Target, a minor capsid protein from Pseudomonadota (possibly one domain of it): MDLKPLIDKLAADGFGTFGADLFIFQMPPSPRQAILLRERLQGTPINHELPGYYRTIFQMVVRHASYLDGMALAKQVSAALEVNQEGTVIGPLTFNFIRPQTEPVGFPVSEGNLIEFSVFFDVCFTV

Starting nanobody: QVQLQESGGGLVQPGGSLRLSCAASGSGLGLRPMGWYRQVPGKERELVATINRYGYEKFADSARGRFTISRGNAKNTVYLQMNNLKPEDTAVYYCWSREGRPNAEETWGQGTQVTVSS

Predicted starting complex, target first:
């Protein structure tokens, strides 16, 4: 799945800038506050009977030094990524849905006293 | 089209407070990130504070802890509460907004002068 359209949406929403505090795949040690989107390890399944129709999972991660501020940001980003209306166009992709699987879950990162907040999303889109 | 109108600027002594208001008119206003930039003559406009439709706030380092940003009930108005003002806060303050899509054009108000003078 191409995640750049979703990153561009987050930038347009005012959450940050791609390459500075919004990232795809991996994020650098700085800045301390960052938002990452990444694909699941198994990738996007291909259904050869339905070309151009895709259903998969992606992950959103918020890194933050504050538990309360990080949780709030993760909830705000999750709300910004959610798509409940079929046929929603974001860049070159048309989404049937984007749905968070959970509320954000925080995990402490041993380096730098940072916390990562994670949400996995179920997504269905066409090209 | 969106139009932005600032108010609340003026002359204030160091340590004083001002509240800037920005009224937006047009369509889709509650869905747009909005905020404030400032400009000192001879320098580029710099961020002061922004707030997006989801409530996420960003502040310049110079503003953090002294300034607060909020939206009005109808989400057509953005407020900047400026406390503990310093002479270096002297600038023209511009209301700012942008459509919530990539590469969207920025919208600017006419500006309001804030002068902090002893």

The site comprises helical target residues K9, A11, A12, D13, L73, Q76, A79 and A80, and loop residues G14, F15, G16 and Q33. Initially, the binder's CDR2 reaches around target F15, CDR1 meets target D13, and CDR3 lies near target D8 and A11. Numbering is sequential along each chain, not an antibody scheme.

All structures and outcomes here come from computation, not laboratory measurement. Mutations are in the binder, and each design is compared with the baseline, the best design so far.

## Design 1

What does G100A, adding a methyl group in CDR3, do?

Prediction: The modelled interface improves. Alanine only grazes target A12 and D13, as glycine did, and binder P33 loses its packing against target D13. The contacts do not explain the gain, though alanine may steady the loop. G100A joins the baseline.

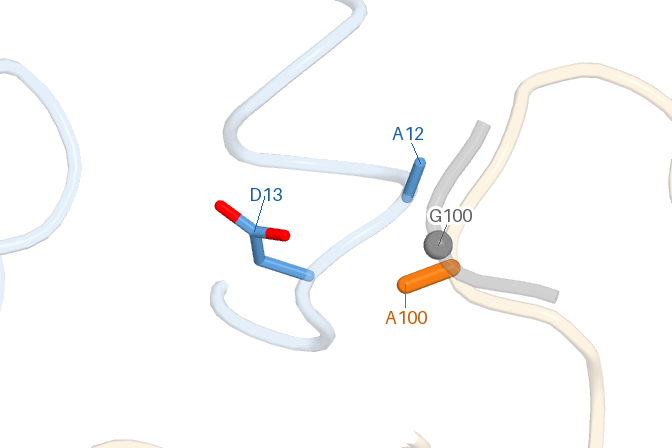
G100A beside target A12 and D13, with the old side chain gray, the new one orange and target residues blue. Throughout, dashed lines are the polar contacts of just the one model drawn; only those that persist from model to model count as bonds in the text.

## Design 2

How does the binder fare with Y56L in CDR2 and R98I in CDR3?

Prediction: A large predicted loss, with no reliable placement on the target. In the baseline, binder Y56 rests against target F15 and L73 and hydrogen-bonds to target Q33, while binder R98 skims target A11 and A12. Leucine cannot make that side-chain bond, but the two mutations' effects cannot be separated.

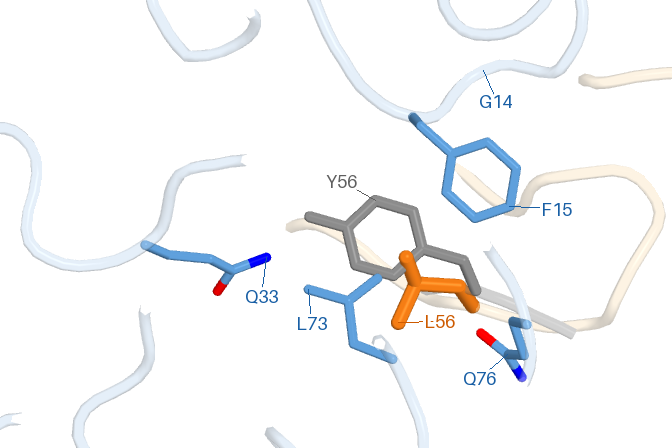
Y56L with target F15, Q33 and L73.

## Design 3

What if Y56E alone puts an acid at that position?

Prediction: It is predicted to bind far worse, and the model cannot settle on a binding mode. Glutamate can accept hydrogen bonds, but a short, charged side chain probably makes a poor substitute for a ring against nonpolar target F15 and L73.

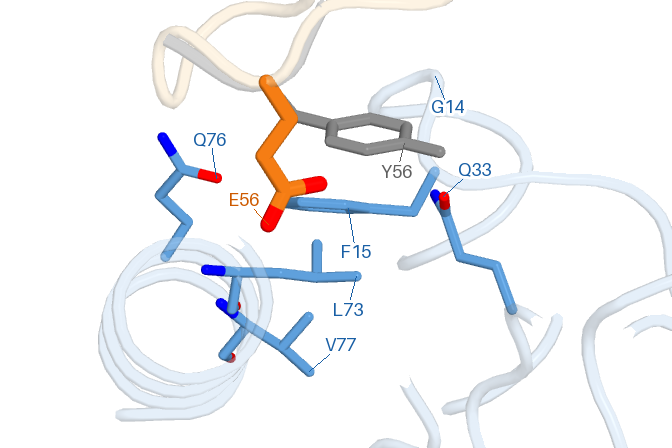
Y56E, laid onto the earlier design's pose, with target F15, Q33 and L73.

## Design 4

What follows when Y54G removes a side chain from CDR2?

Prediction: The modelled interface deteriorates sharply, and the binder's position becomes uncertain. Binder Y54 lies against target D13, F15, Q76, A79 and A80, with a backbone hydrogen bond to Q76. Its ring spans helices and a loop, so glycine presumably leaves a central part of the site empty.

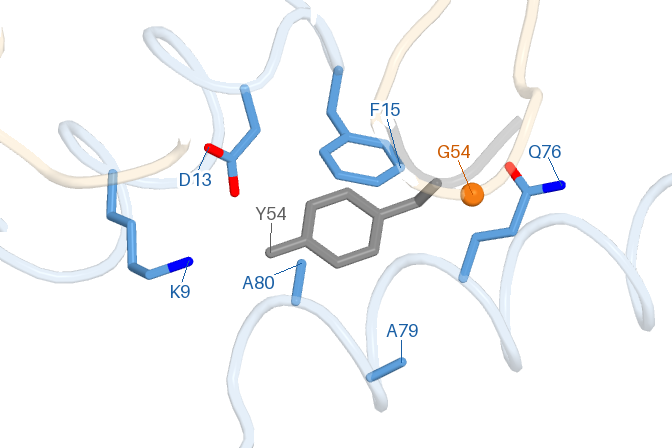
Y54G with target D13, F15, Q76, A79 and A80.

## Design 5

What is the effect of Y54F with its CDR2 neighbor G55L?

Prediction: The pair is computed to be unfavorable. Phenylalanine preserves the tyrosine's contacts, but leucine loses the backbone hydrogen bond from binder G55 to target Q76. Binder R53 also approaches the like-charged target K9, and the salt bridge between binder K58 and target D21 disappears. Leucine may distort the turn, although neither mutation is tested alone.

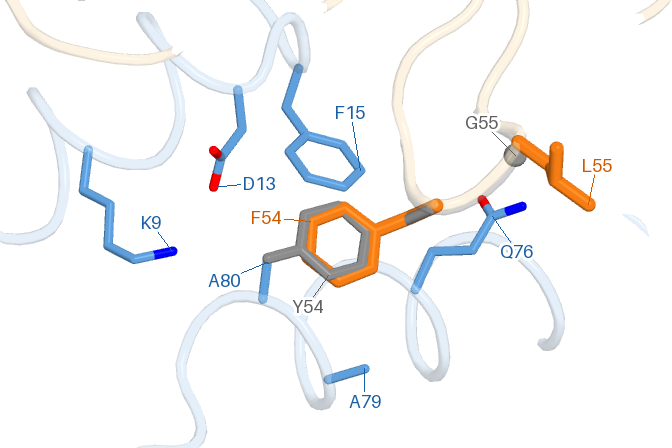
Y54F and G55L with target D13, F15 and Q76.

## Design 6

How does a charge reversal in CDR2, E57K, turn out?

Prediction: The modelled interface is essentially unchanged. Neither glutamate nor lysine keeps in contact with the target, which probably explains why the charge matters so little. The baseline retains E57.

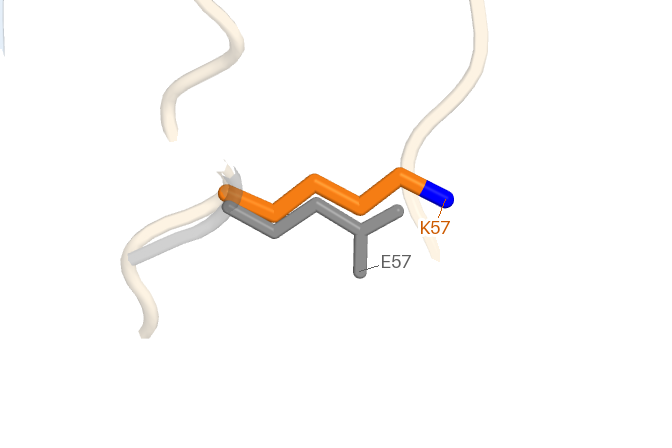
E57K, with no target residue near enough to draw.

## Design 7

What happens when A100M lengthens this CDR3 side chain?

Prediction: The design is much less likely to bind, by the model. Methionine only brushes target A12 and D13, just as alanine does, and binder P33 regains its packing against target D13. These contacts leave the loss unexplained; the loop may accommodate a methyl group better than a long chain.

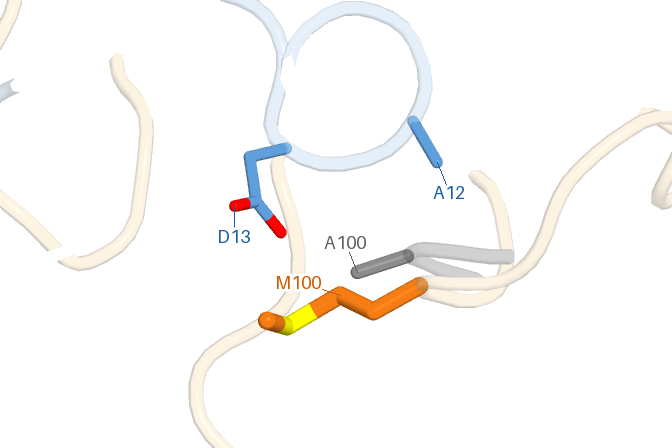
A100M beside target A12 and D13.

## Design 8

What does R101G, at the next CDR3 position, do?

Prediction: It is predicted to bind worse. Arginine makes only glancing contact with target A12, and glycine makes none that persists. So small a contact hardly accounts for the result, and added loop flexibility or the lost charge may contribute.

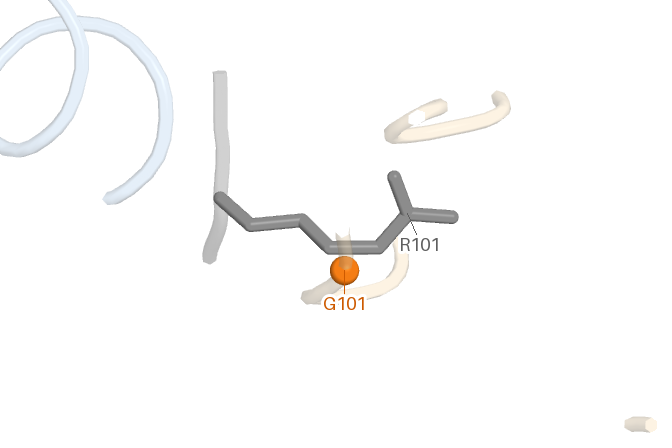
R101G, with the old binder laid onto the new pose and no target residue near enough to draw.

## Design 9

How do G55N in CDR2 and R101F in CDR3 fare together?

Prediction: A predicted loss. Phenylalanine settles against target D8, K9, A12 and I90, well beyond arginine's light touch on A12. Binder P33 gains packing with target D13 and G14, and binder R98 with target A12. Yet asparagine, like leucine before it, loses glycine's backbone bond to target Q76. That may outweigh the added contacts, though the pairing prevents a firm attribution.

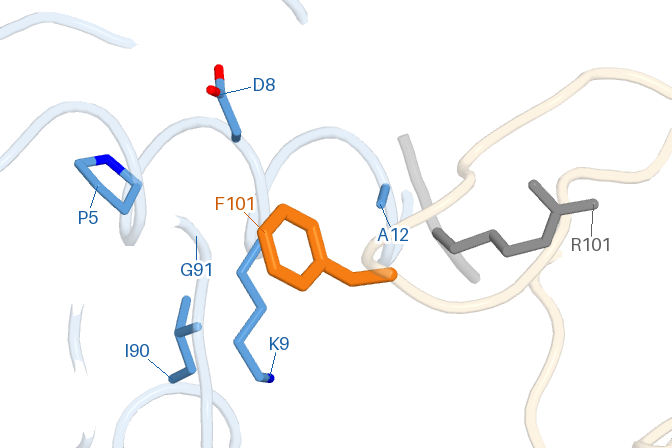
R101F with target D8, K9, A12 and I90.

## Design 10

What comes of Y54R, exchanging a ring for a long, positive side chain?

Prediction: The mutation is computed to be strongly unfavorable. Arginine still reaches target D13, F15 and A80, but loses the packing with Q76 and A79 and the backbone bond to Q76. Its charge sits near target K9, suggesting repulsion. Binder N52 also gives up its hydrogen bond to the target D13 backbone, though it gains packing there, and both it and binder P33 now lean on target G14.

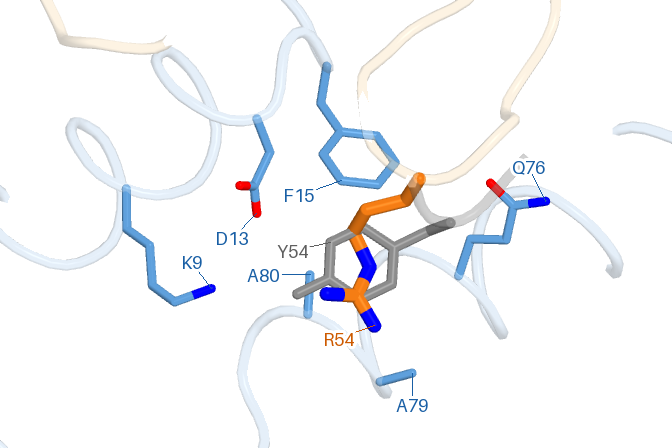
Y54R with target K9, D13, F15 and A80.

## Design 11

What is the result of Y56W in CDR2 with P102A in CDR3?

Prediction: The modelled interface deteriorates greatly, leaving no dependable arrangement of the complex. Tryptophan enlarges the ring that meets target F15 and L73 and lacks the hydroxyl suited to target Q33. Alanine replaces a proline that only skirts target D8 and A12. This design cannot show how much each contributes.

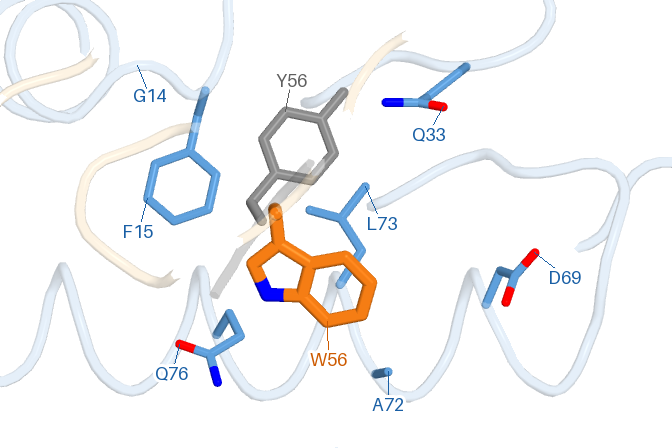
Y56W with target F15, Q33 and L73.

## Design 12

What if Y54S keeps a hydroxyl but drops the ring?

Prediction: It is predicted to bind far worse, with no trustworthy placement. Serine is too short to span target F15, A79 and A80. Together with the glycine and arginine results, this suggests that the site needs the broad, flat ring.

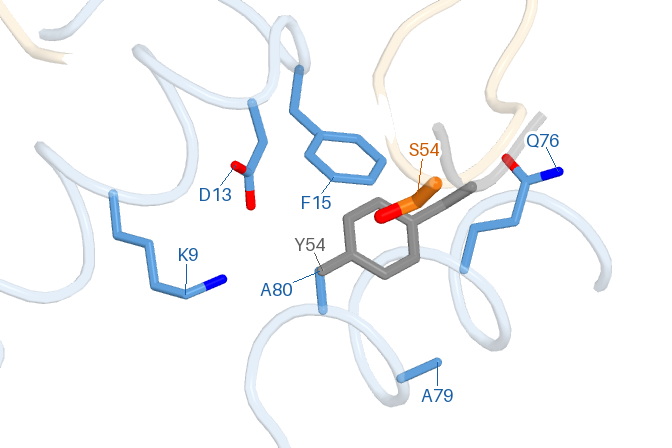
Y54S with target F15, Q76, A79 and A80.

## Design 13

How does Y56W behave on its own?

Prediction: A large predicted loss, again without a convincing binding mode. Tryptophan is therefore enough to cause such a drop without P102A. Being aromatic seems insufficient here: tyrosine's size and hydroxyl probably both help it fit among target F15, L73 and Q33.

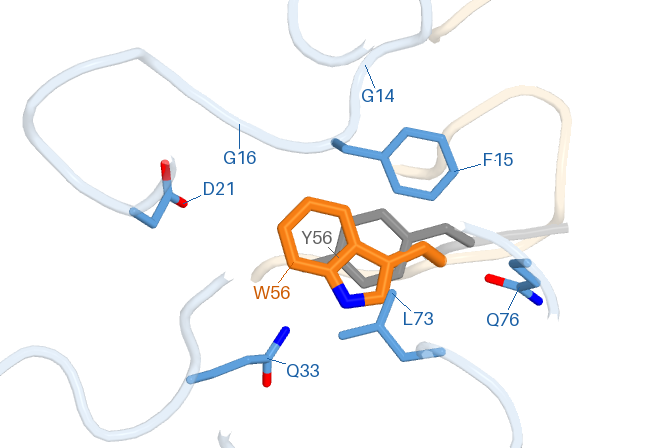
Y56W alone, with target F15, Q33 and L73.

## Design 14

What do P33I in CDR1 and N103G in CDR3 do together?

Prediction: The design is more likely to bind, by the model. Proline only skims target A12, D13 and G14, whereas isoleucine sits firmly against D13. Binder position 103 stays clear of the target before and after. Binder P102 gains packing with target A12, while binder K58 loses its salt bridge to target D21.

The branched side chain may fill space better, and glycine may let CDR3 settle, but the credit belongs to the pair. Both join G100A in the baseline.

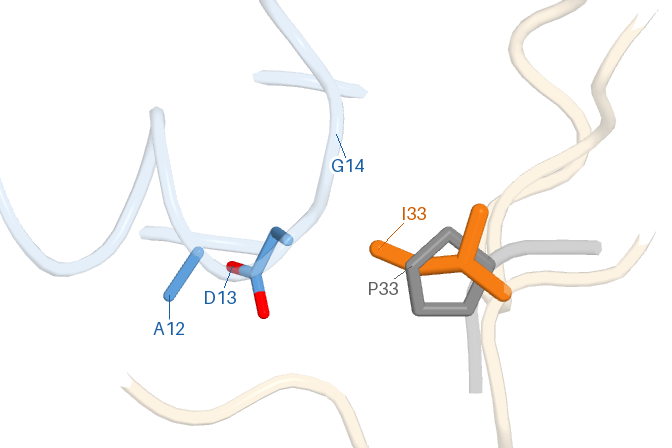
P33I with target A12, D13 and G14.

## Design 15

On this baseline, what follows from I33V with Y56W?

Prediction: The pair is computed to be highly unfavorable. The shorter valine contacts target G14 in place of D13. Tryptophan retains the packing with target F15 and L73 but loses the hydrogen bond to target Q33. Since Y56W alone caused a large predicted loss earlier, it could explain this one, leaving valine's effect unknown.

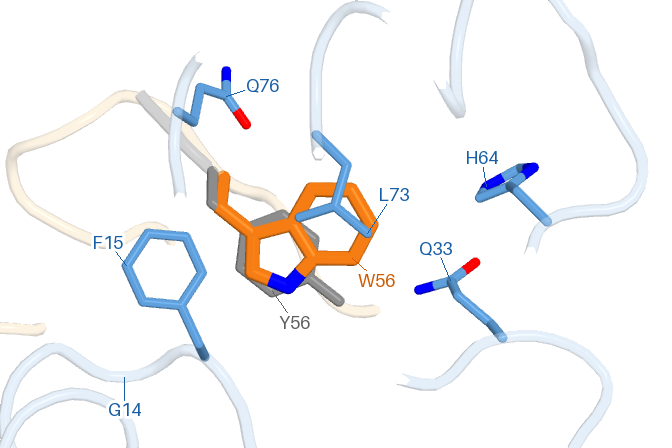
Y56W with target F15, Q33 and L73.

## Design 16

How does I33H in CDR1 fare alongside K58T in CDR2?

Prediction: The modelled interface deteriorates sharply. Histidine trades isoleucine's close fit against target D13 for faint contact with D13 and G14. Threonine loses lysine's light touch on target G14 and G16. A flat, polar ring may suit position 33 poorly, but the shortened, uncharged residue at 58 could also be responsible.

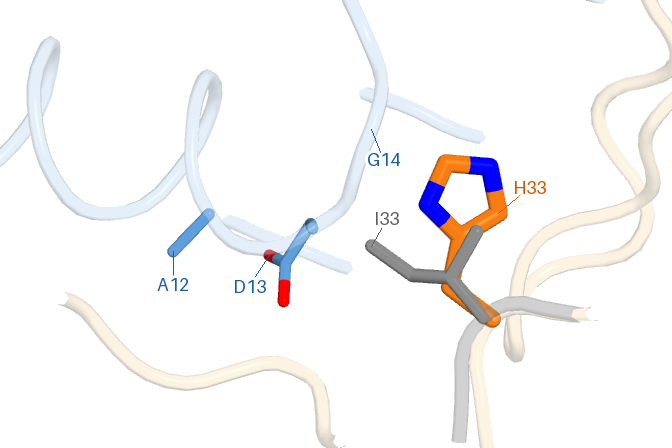
I33H with target A12, D13 and G14.

## Design 17

What does Y56K, a flexible chain ending in an amine, do?

Prediction: It is predicted to bind much worse, and the model finds no secure position for it. Lysine could in principle donate a hydrogen bond to target Q33, but offers no ring to target F15 and L73. Glutamate fared similarly, so the missing shape probably matters more than the sign of the charge.

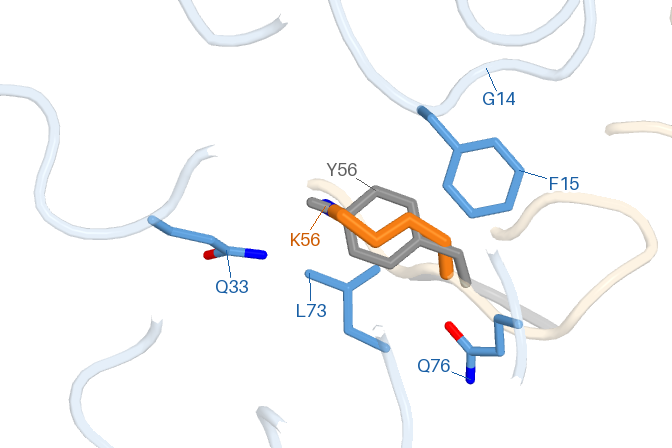
Y56K with target F15, Q33 and L73.

## Design 18

What happens when Y54G in CDR2 is combined with R101Y in CDR3?

Prediction: A large predicted loss. Glycine gives up the ring's packing against target D13, F15, Q76, A79 and A80. It makes a backbone bond to Q76, while binder G55 loses its own. Tyrosine at 101 only grazes target A12, as arginine did. New salt bridges, from binder R53 to target D13 and binder K58 to target D21, do not compensate. The earlier Y54G result points to the missing ring as the likely cause.

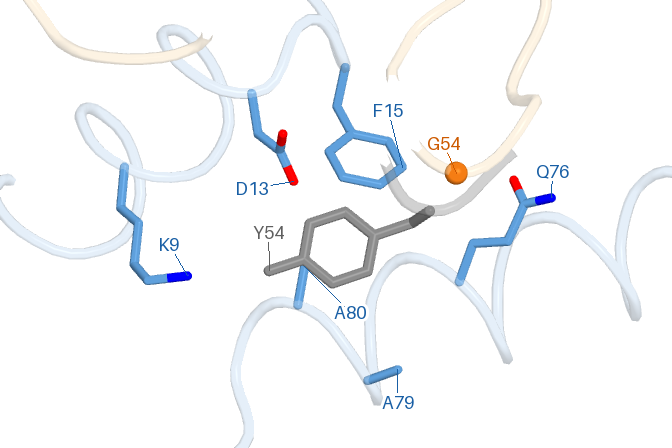
Y54G with target D13, F15, Q76, A79 and A80.

## What the target wants

The best overall is design 14, carrying P33I, G100A and N103G: QVQLQESGGGLVQPGGSLRLSCAASGSGLGLRIMGWYRQVPGKERELVATINRYGYEKFADSARGRFTISRGNAKNTVYLQMNNLKPEDTAVYYCWSREARPGAEETWGQGTQVTVSS

It is predicted to bind far better than the starting nanobody, with moderate confidence in the modelled interface.

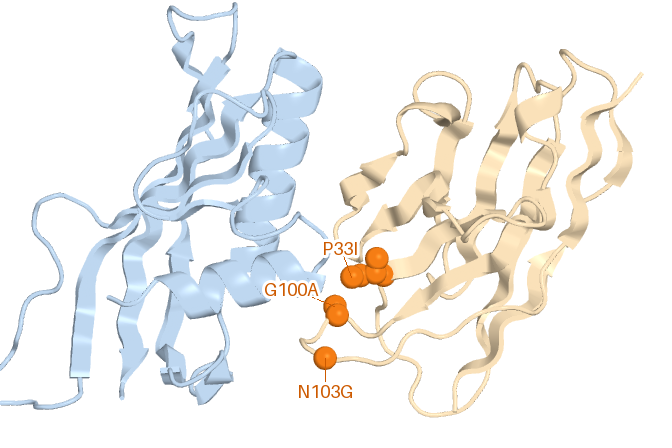
The final complex, with the target pale blue, the binder pale orange and side chains that differ from the start as orange spheres.

The predictions favor an interface carried by CDR2. Binder position 54 wants a tyrosine-like ring across target D13, F15, Q76, A79 and A80; phenylalanine keeps these contacts but appears only in a pair computed to be unfavorable. Position 56 wants tyrosine, combining packing against target F15 and L73 with a hydrogen bond to target Q33. Between them, glycine at 55 seems to preserve the backbone bond to target Q76.

Around this core, binder N52 and R98 hydrogen-bond to the backbone of target D13 and A12, respectively, and binder P102 rests against target A12. The model favors alanine at binder position 100, and isoleucine at 33 paired with glycine at 103, while position 57 tolerates either charge.

The predictions argue against small or positive residues at binder position 54, charged residues or tryptophan at 56, methionine at 100, glycine at 101 and, less certainly, larger residues at 55. Extra contacts and salt bridges elsewhere do not rescue the designs that disturb the CDR2 core.